# Substitutions in a nanobody against an XRE-family regulator

The surface this nanobody covers combines helices, strands and loops, with methionine and tryptophan lying among polar and charged side chains. It belongs to an XRE-family DNA-binding transcriptional regulator from Saccharopolyspora, shown here as what may be a single domain.

Target sequence: MYPSLPKLHWNLRMVAAQRGVWKSVTLQNMLAARGHRYSAGKMSALWNGKFQTIKPDDLAALCVTLNCEIGELLSFEPAQTVEPGTRLSLGTTTRETQELSE

Starting nanobody: EVQLVESGGGQVETGGSLRLSCQASGSWSRINMFAWFRQRPGKEREFVATIRRSDGSTTYGSSVKGRFTISRDNAKSTVYLQMNSLKPEDTAVYYCYANRSGVVSWGQGTQVTVSS

Co-folded model of the target and the binder:
């Protein structure tokens, strides 16, 4: 049993940290200064990567505001190929999935 | 949660070298990116270098590019910062950082002092 699904990683906090932005409220204010106003709940979801969907306009606003490329905000990890004898479990219903998502 | 422990700090003369280590305990394979940050006296914490765990791709802050090298050893669950051609302005507390899909871990820091 192996985790074989590809993953997209949300890197907003790393990209922000590289630019000295440590708090979501700081980024929220930077976005607002450029005319991109987000509710506290929406901002928290973006900051923590707790969204089911994201709009292209949100991605563009983040890139302009942080002066970054989209490929910095998102990175792709292809499906893993696991060597014989190396474990990864995906069939376990609660532990493995919960840890990966959090 | 991932716990990070830095080591390798100390005092070194201008032009010297040091290698910092950051050992991660916990789920190494779930960490997306590692980084080093530093805080110079009287300054805010600033970015030094990043490495992506999966493929080893790296990014550097402009003040250290060409002098510092970030690397990782997946087998030892360790991230390194090789610091060459050190200058007094590199004197800082250096912090290890890990990002796991929005969850952030910081180390406690290790002091680097570069003397004239």
């Amino acid at each position: 049993m192996y985790p074989s699904l590809p993953k997209l990683h949300w890197n907003l906090r790393m990209v922000a940290a590289q630019r000295g932005v440590w708090k979501s409220v700081t980024l929220q204010n930077m976005l607002a200064a450029r005319g991109h106003r987000y509710s506290a709940g929406k901002m928290s979801a973006l900051w923590n990567g707790k969204f089911q969907t994201i709009k292209p306009d949100d991605l563009a606003a983040l890139c302009v505001t942080l002066n970054c490329e989209i490929g910095e905000l998102l990175s792709f990890e292809p499906a893993q190929t696991v060597e014989p004898g190396t474990r990864l479990s995906l069939g376990t219903t609660t532990r493995e999935t919960q840890e990966l998502s959090e | 949660e991932v716990q990070l422990v830095e080591s390798g700090g100390g005092q070194v003369e201008t032009g010297g070298s040091l290698r910092l280590s950051c050992q991660a305990s916990g789920s190494w394979s779930r960490i997306n990116m590692f980084a080093w940050f530093r805080q110079r006296p009287g300054k805010e914490r600033e970015f030094v270098a990043t490495i992506r765990r999966s493929d080893g791709s790296t990014t550097y802050g402009s003040s250290v590019k060409g002098r510092f090298t970030i690397s990782r050893d997946n087998a030892k669950s360790t991230v390194y910062l090789q610091m060459n051609s050190l200058k007094p302005e590199d004197t800082a507390v250096y912090y290890c950082y890990a990002n796991r899909s929005g969850v952030v871990s910081w180390g406690q820091g290790t002091q680097v002092t570069v003397s004239s």

All structures and binding outcomes here are computer predictions rather than measurements. Numbering is sequential along each chain and follows no antibody scheme. Every substitution is made in the binder, and each mutant is compared with the parent sequence, the best design so far.

## R52Y and V104I

Q: R52 in CDR2 grazes target S75, and V104 in CDR3 rests against target R13. What happens with tyrosine and isoleucine in their places?

A: The mutant ranks lower and is dropped. It cannot be placed reliably on the target, so contacts offer no explanation.

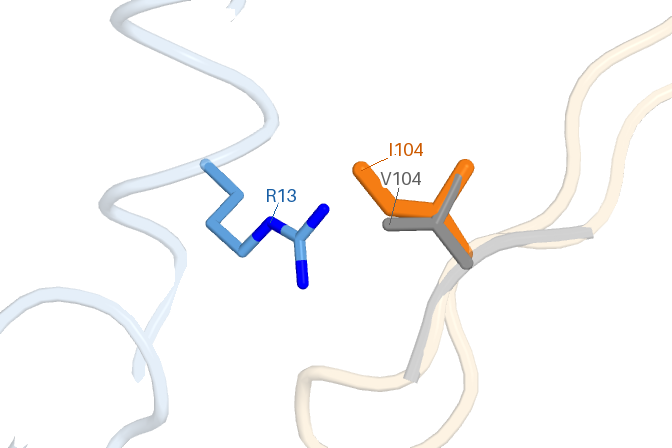
V104I beside target R13, overlaid on the parent's pose, with the old side chain gray, the new one orange and the target blue. In every panel, a dashed line is a polar contact in that particular model; the discussion ignores those that don't recur across predictions.

## S101E and V104E

Q: In CDR3, S101 skims target H9 and N48, while V104 meets target R13. How does glutamate fare at both positions?

A: Predicted affinity is essentially unchanged, and the parent sequence stays. E101 and E104 form salt bridges with target K7 and R13, respectively. However, the pose shifts, and among other changes binder N32 and G102 lose their hydrogen bonds to target N11 and R13. Gains and losses may cancel.

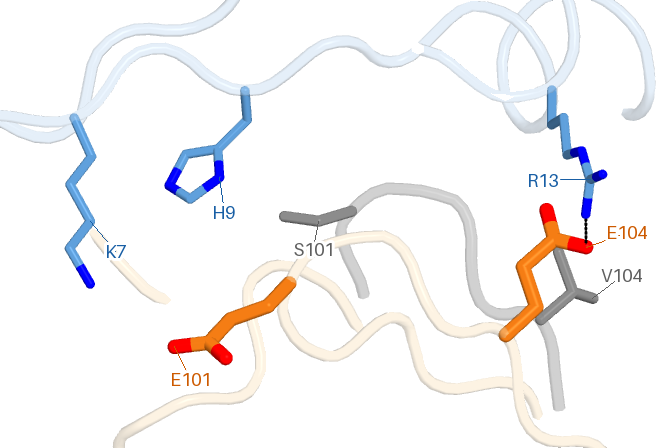
S101E and V104E with target K7, H9 and R13.

## S54V

Q: S54 in CDR2 lies against target E77. What does swapping this small polar residue for valine do?

A: Predicted affinity increases, and S54V joins the parent sequence. V54 still meets E77, perhaps fitting the glutamate's carbon stem better. Elsewhere, binder R52 gains a hydrogen bond to the target G71 backbone, while target N11 gains packing from binder M33 and a hydrogen bond from binder N99.

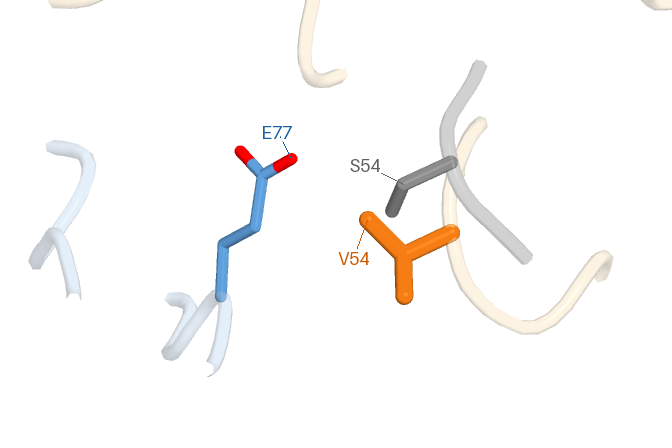
S54V beside target E77.

## T50L and R52Q

Q: In CDR2, T50 brushes target M14 and Q18, and R52 hydrogen-bonds to the target G71 backbone. What follows from leucine and glutamine here?

A: This pair ranks worse and is not kept. L50 settles against target Q18, but Q52 loses the backbone bond and only grazes target S75. The lost bond may outweigh the added packing.

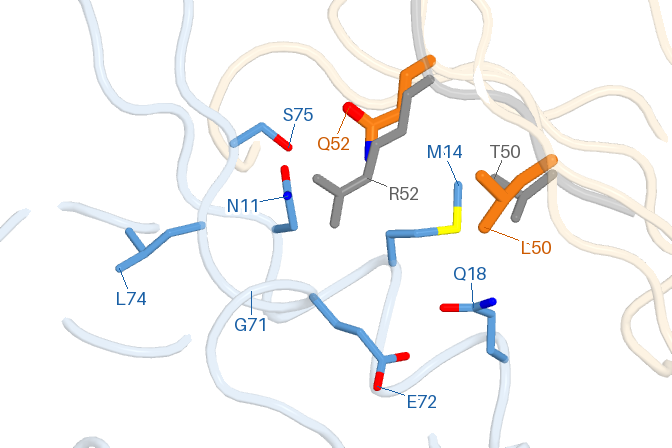
T50L and R52Q with target M14, Q18, G71 and S75.

## S29E and F34V

Q: In CDR1, S29 has marginal contact with target E77, as does F34 with target M14. How do glutamate and valine compare?

A: The ranking is about level, so the parent sequence stands. E29 finds no lasting partner, V34 remains peripheral to M14, and binder S101 loses a hydrogen bond to target H9. Both substituted positions probably contribute little.

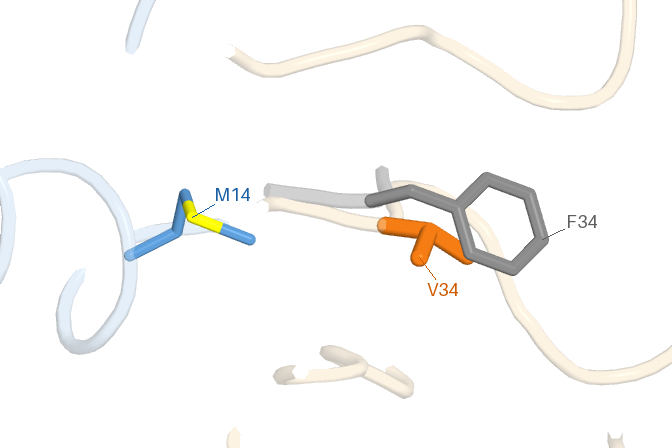
F34V near target M14.

## M33Q and N99L

Q: M33 in CDR1 lies against target N11 and M14, while N99 in CDR3 hydrogen-bonds to the former and touches the latter. What if they become glutamine and leucine?

A: The mutant ranks far higher, and both substitutions are carried forward. Q33 packs against target M14 and L99 against target N11. Binder F37 and F47 also reach M14, and binder R52 meets target S75. Rearranging polar and nonpolar groups may improve the fit, though neither substitution can be credited alone.

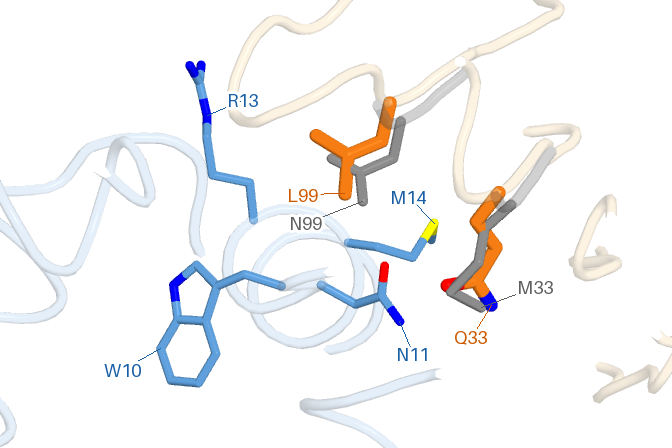
M33Q and N99L with target W10, N11, R13 and M14.

## T50V and G102L

Q: T50 in CDR2 now touches target M14, and the backbone of G102 in CDR3 hydrogen-bonds to target R13. What comes of valine and leucine here?

A: Predicted affinity decreases sharply, and the pair is discarded. No dependable pose emerges. Glycine may allow a close backbone approach that leucine obstructs, but T50V could also be responsible.

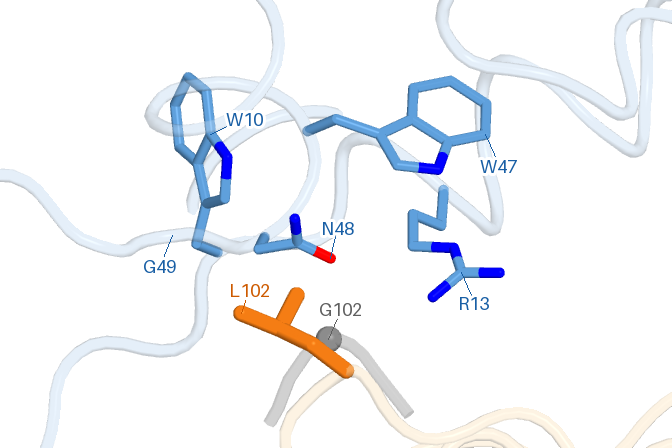
G102L with target W10, R13, W47 and N48.

## R52Y and R53N

Q: In CDR2, R52 bonds to the target backbone at G71 and E72 and touches S75, while R53 forms a salt bridge with target E77. How do tyrosine and asparagine perform?

A: They rank far worse and are dropped. The binding geometry is uncertain, although removing positive charge beside an acidic target residue is a plausible cost.

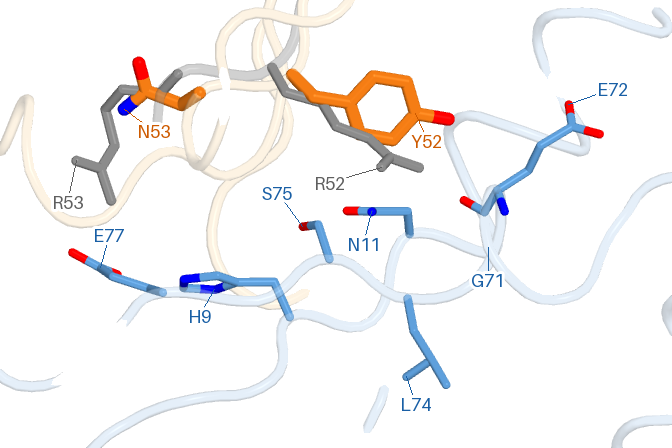
R52Y and R53N overlaid on the parent's pose, with target G71, E72, S75 and E77.

## Y97N

Q: Y97 in CDR3 covers M14 and A17 on a target helix. What is the effect of asparagine?

A: It is expected to reduce affinity greatly, so tyrosine stays. N97 scarcely reaches target M14, which also loses contact with binder F37, F47 and T50. A short polar side chain probably cannot replace a ring on this nonpolar patch.

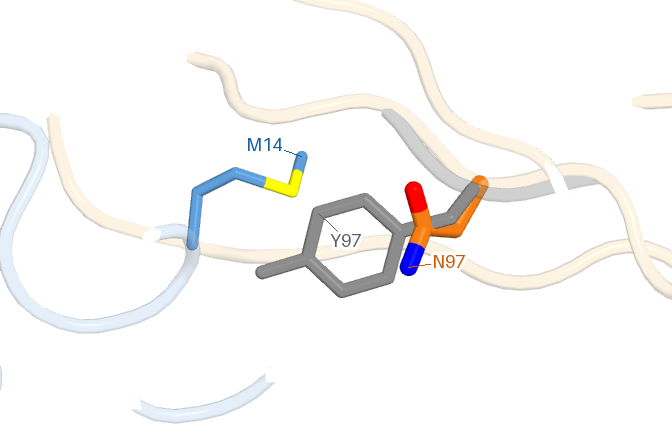
Y97N beside target M14, with the parent overlaid on the new pose.

## L99F and V104P

Q: In CDR3, L99 sits against target N11 and V104 against target R13. What do phenylalanine and proline bring?

A: The mutant is far inferior by the score and is set aside. F99 spreads over target N11, R13 and M14, P104 still meets R13, and binder F47 leaves M14. These contacts do not readily explain the drop, though the ring's bulk or proline's rigidity might strain the loop.

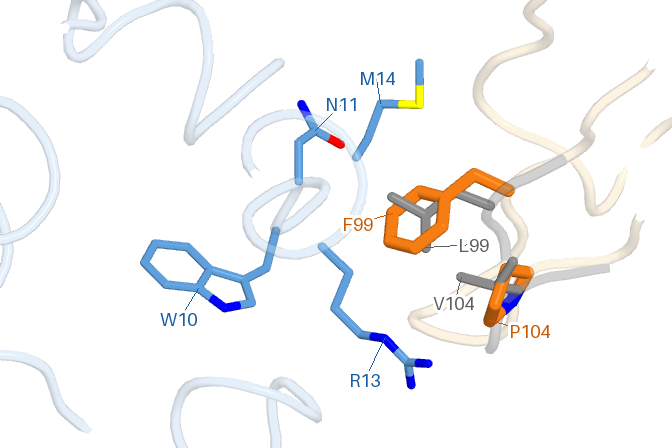
L99F and V104P with target N11, R13 and M14.

## N32E

Q: N32 in CDR1 leans on target H9 and hydrogen-bonds to the target's H9, N11 and W10 backbone. How does glutamate do here?

A: It ranks far lower, and asparagine remains. E32 keeps its H9 contacts but loses the other bonds, and binder F37, F47 and R52 lose some packing. An amide both donates and accepts hydrogen bonds, whereas a carboxylate only accepts, which likely matters here.

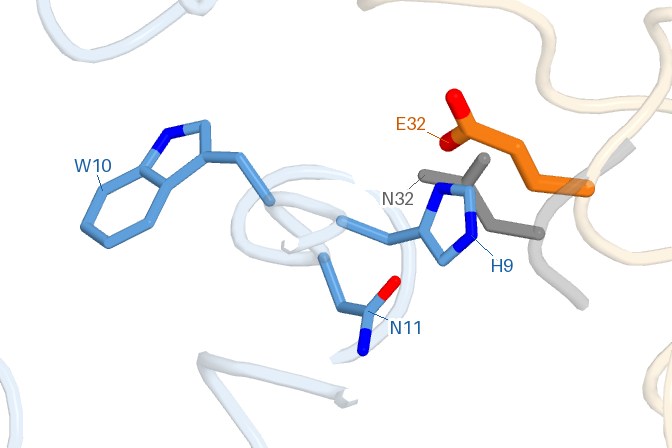
N32E with target H9, W10 and N11.

## R53E and L99E

Q: R53 in CDR2 pairs with target E77, and L99 in CDR3 touches target N11. What if both become glutamate?

A: A large decrease in predicted affinity rules the pair out. The model finds no reliable placement. Repulsion from target E77 and burial of a charge at binder position 99 are both possible causes.

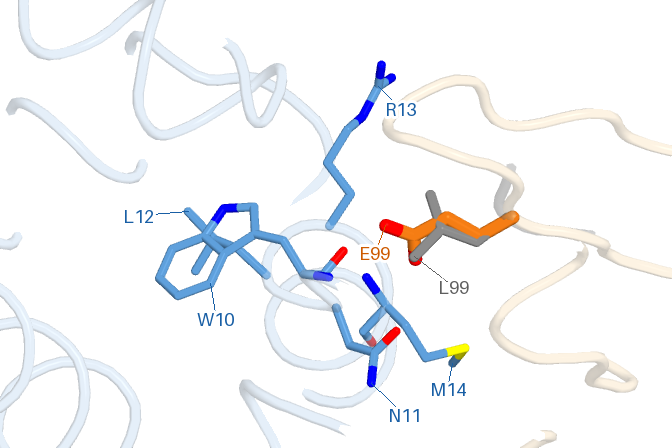
L99E overlaid on the parent's pose, with target N11, R13 and M14.

## Y97F and V104D

Q: In CDR3, Y97 contacts target M14 and A17, and V104 contacts target R13. Where do phenylalanine and aspartate leave the design?

A: It ranks lower, and neither is retained. D104 forms a salt bridge with R13, but F97 keeps only M14, from which binder F37, F47 and T50 withdraw. The charge pair may not repay the cost of stripping water from aspartate, or tyrosine's hydroxyl may matter.

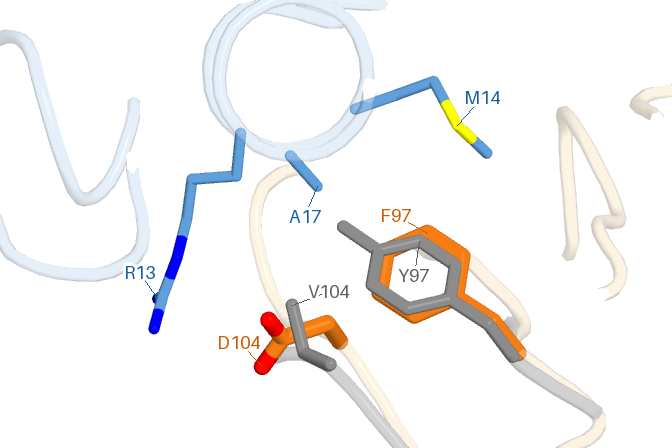
Y97F and V104D with target R13, M14 and A17.

## N32L and Y97R

Q: N32 in CDR1 bonds to target H9, W10 and N11, while Y97 in CDR3 covers target M14 and A17. What results from leucine and arginine?

A: The mutant ranks far worse and is discarded, with no trustworthy pose to inspect. Leucine's side chain cannot hydrogen-bond and arginine brings charge to a nonpolar patch, so either could be at fault.

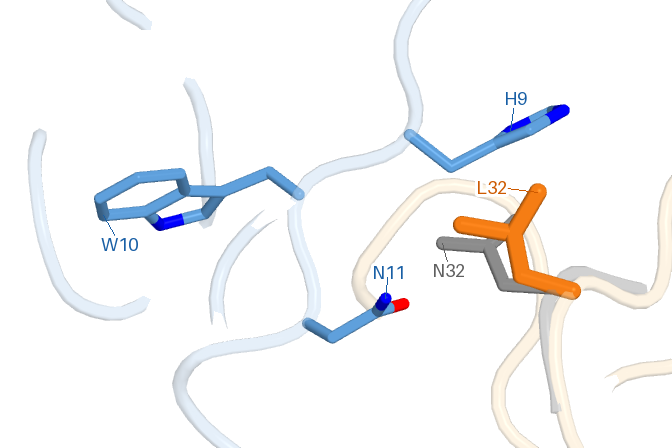
N32L overlaid on the parent's pose, with target H9, W10 and N11.

## S29G and N32Q

Q: In CDR1, S29 skims target E77, and N32 bonds to target H9, W10 and N11. How do glycine and glutamine fare?

A: Predicted affinity decreases steeply, so the parent sequence stays. G29 has no stable contact. Q32 still touches H9 and bonds to W10 and N11, but loses the H9 hydrogen bond. Its extra length may fit poorly, or glycine may loosen the loop.

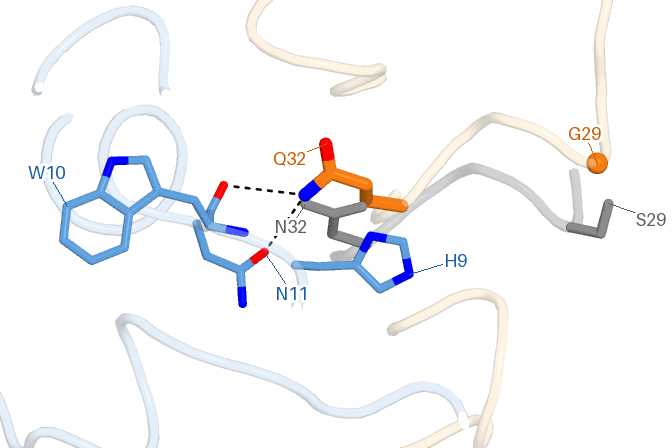
S29G and N32Q with target H9, W10 and N11.

## L99T

Q: L99 in CDR3 rests on target N11. What does the smaller, more polar threonine do?

A: It is expected to reduce affinity and is not adopted. T99 contacts target M14 instead, while binder F37, F47 and T50 lose that residue. Leucine's size and shape may fill the space beside N11 better.

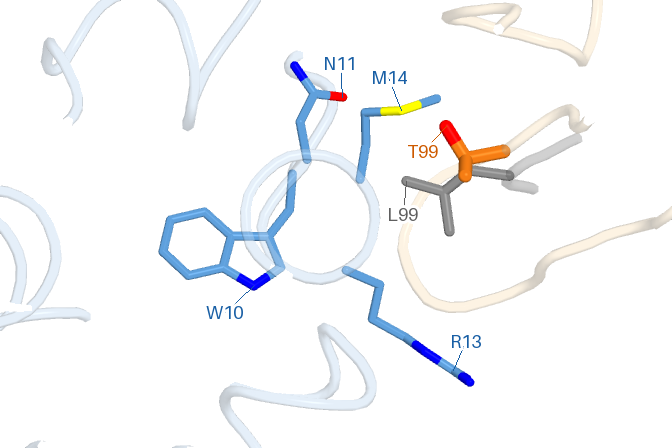
L99T with target W10, N11, R13 and M14.

## R52K and V104E

Q: R52 in CDR2 engages target G71, E72 and S75, and V104 in CDR3 touches target R13. What happens with lysine and glutamate?

A: The pair is inferior by the score and is left behind. K52 bonds only to the G71 backbone, E104 adds a salt bridge to its R13 contact, and binder F37 and F47 leave target M14. The contacts do not reveal which substitution is costly.

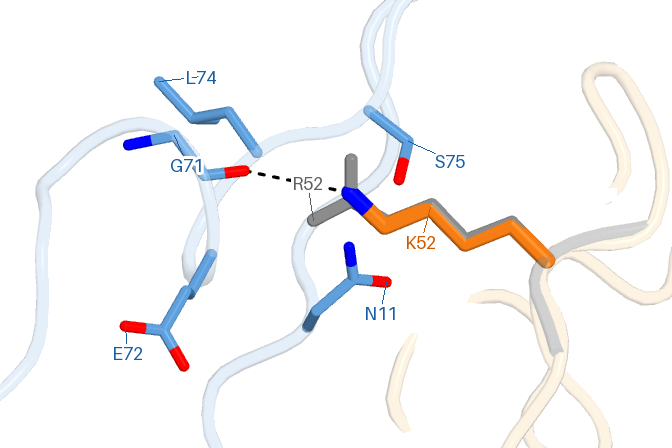
R52K with target G71, E72, L74 and S75.

## V54Q

Q: V54 in CDR2 lies against target E77. How does glutamine compare?

A: It ranks far lower, so valine is kept. Q54 still touches E77, leaving the drop unexplained by contacts. Since valine also outranks serine, a compact nonpolar side chain seems to suit this position.

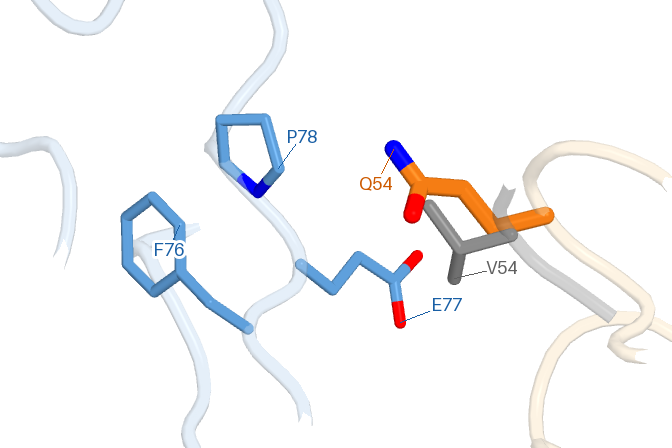
V54Q with target F76, E77 and P78.

## R52K and S101G

Q: R52 in CDR2 engages target G71, E72 and S75, while S101 in CDR3 grazes target N48. What comes of lysine and glycine?

A: Together they are expected to enhance affinity, and both are kept. K52 bonds to the target backbone at G71 and L74, and G101 brushes target W10. Binder Q33 gains a hydrogen bond to target N11, and binder Y97 to the target R13 backbone, although binder F37, F47 and T50 leave target M14. Glycine may let CDR3 settle differently, but neither substitution is tested alone.

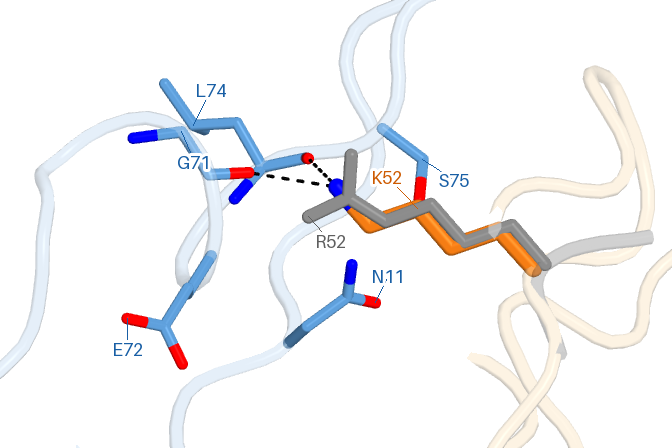
R52K with target N11, G71, E72, L74 and S75.

## What this target wants from a binder

The best design overall carries M33Q, R52K, S54V, N99L and S101G. It ranks far higher than the start, and its interface is predicted with moderate confidence.

Final sequence: EVQLVESGGGQVETGGSLRLSCQASGSWSRINQFAWFRQRPGKEREFVATIKRVDGSTTYGSSVKGRFTISRDNAKSTVYLQMNSLKPEDTAVYYCYALRGGVVSWGQGTQVTVSS

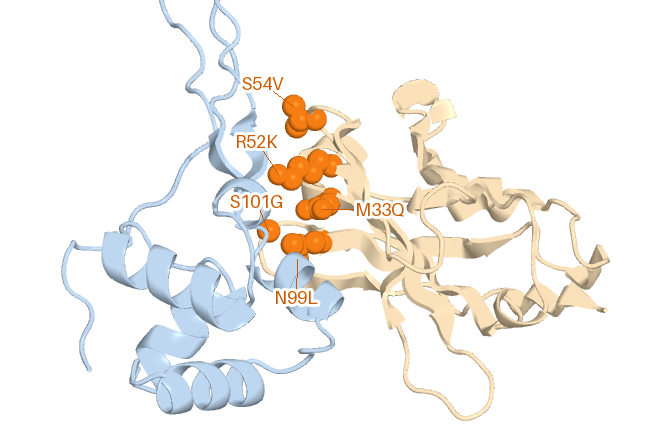
The final complex, with the target pale blue, the binder pale orange and side chains that differ from the start as orange spheres.

The predictions favor a short amide, N32, against target H9, W10 and N11, and an aromatic ring, Y97, over target M14 and A17. They also prefer moderately sized nonpolar side chains at binder L99, beside target N11 and M14, and at binder V54, against target E77. Single substitutions support each of these choices.

Evidence from paired substitutions is less direct. It favors glutamine at binder position 33, a positive hydrogen-bond donor at 52 facing the target backbone, arginine at 53 opposite target E77, and glycines at 101 and 102. Binder V104 stays against target R13. Framework residues F37, F47 and W106 cover target A17, Q18 and W22, but are never varied.

The predictions discourage replacing the binder's N32 or Y97, putting polar residues at 54, or removing positive charge from CDR2. They also caution against judging by one contact: no mutant with a new salt bridge to target R13 ranks higher, while the best design gives up some packing around target M14.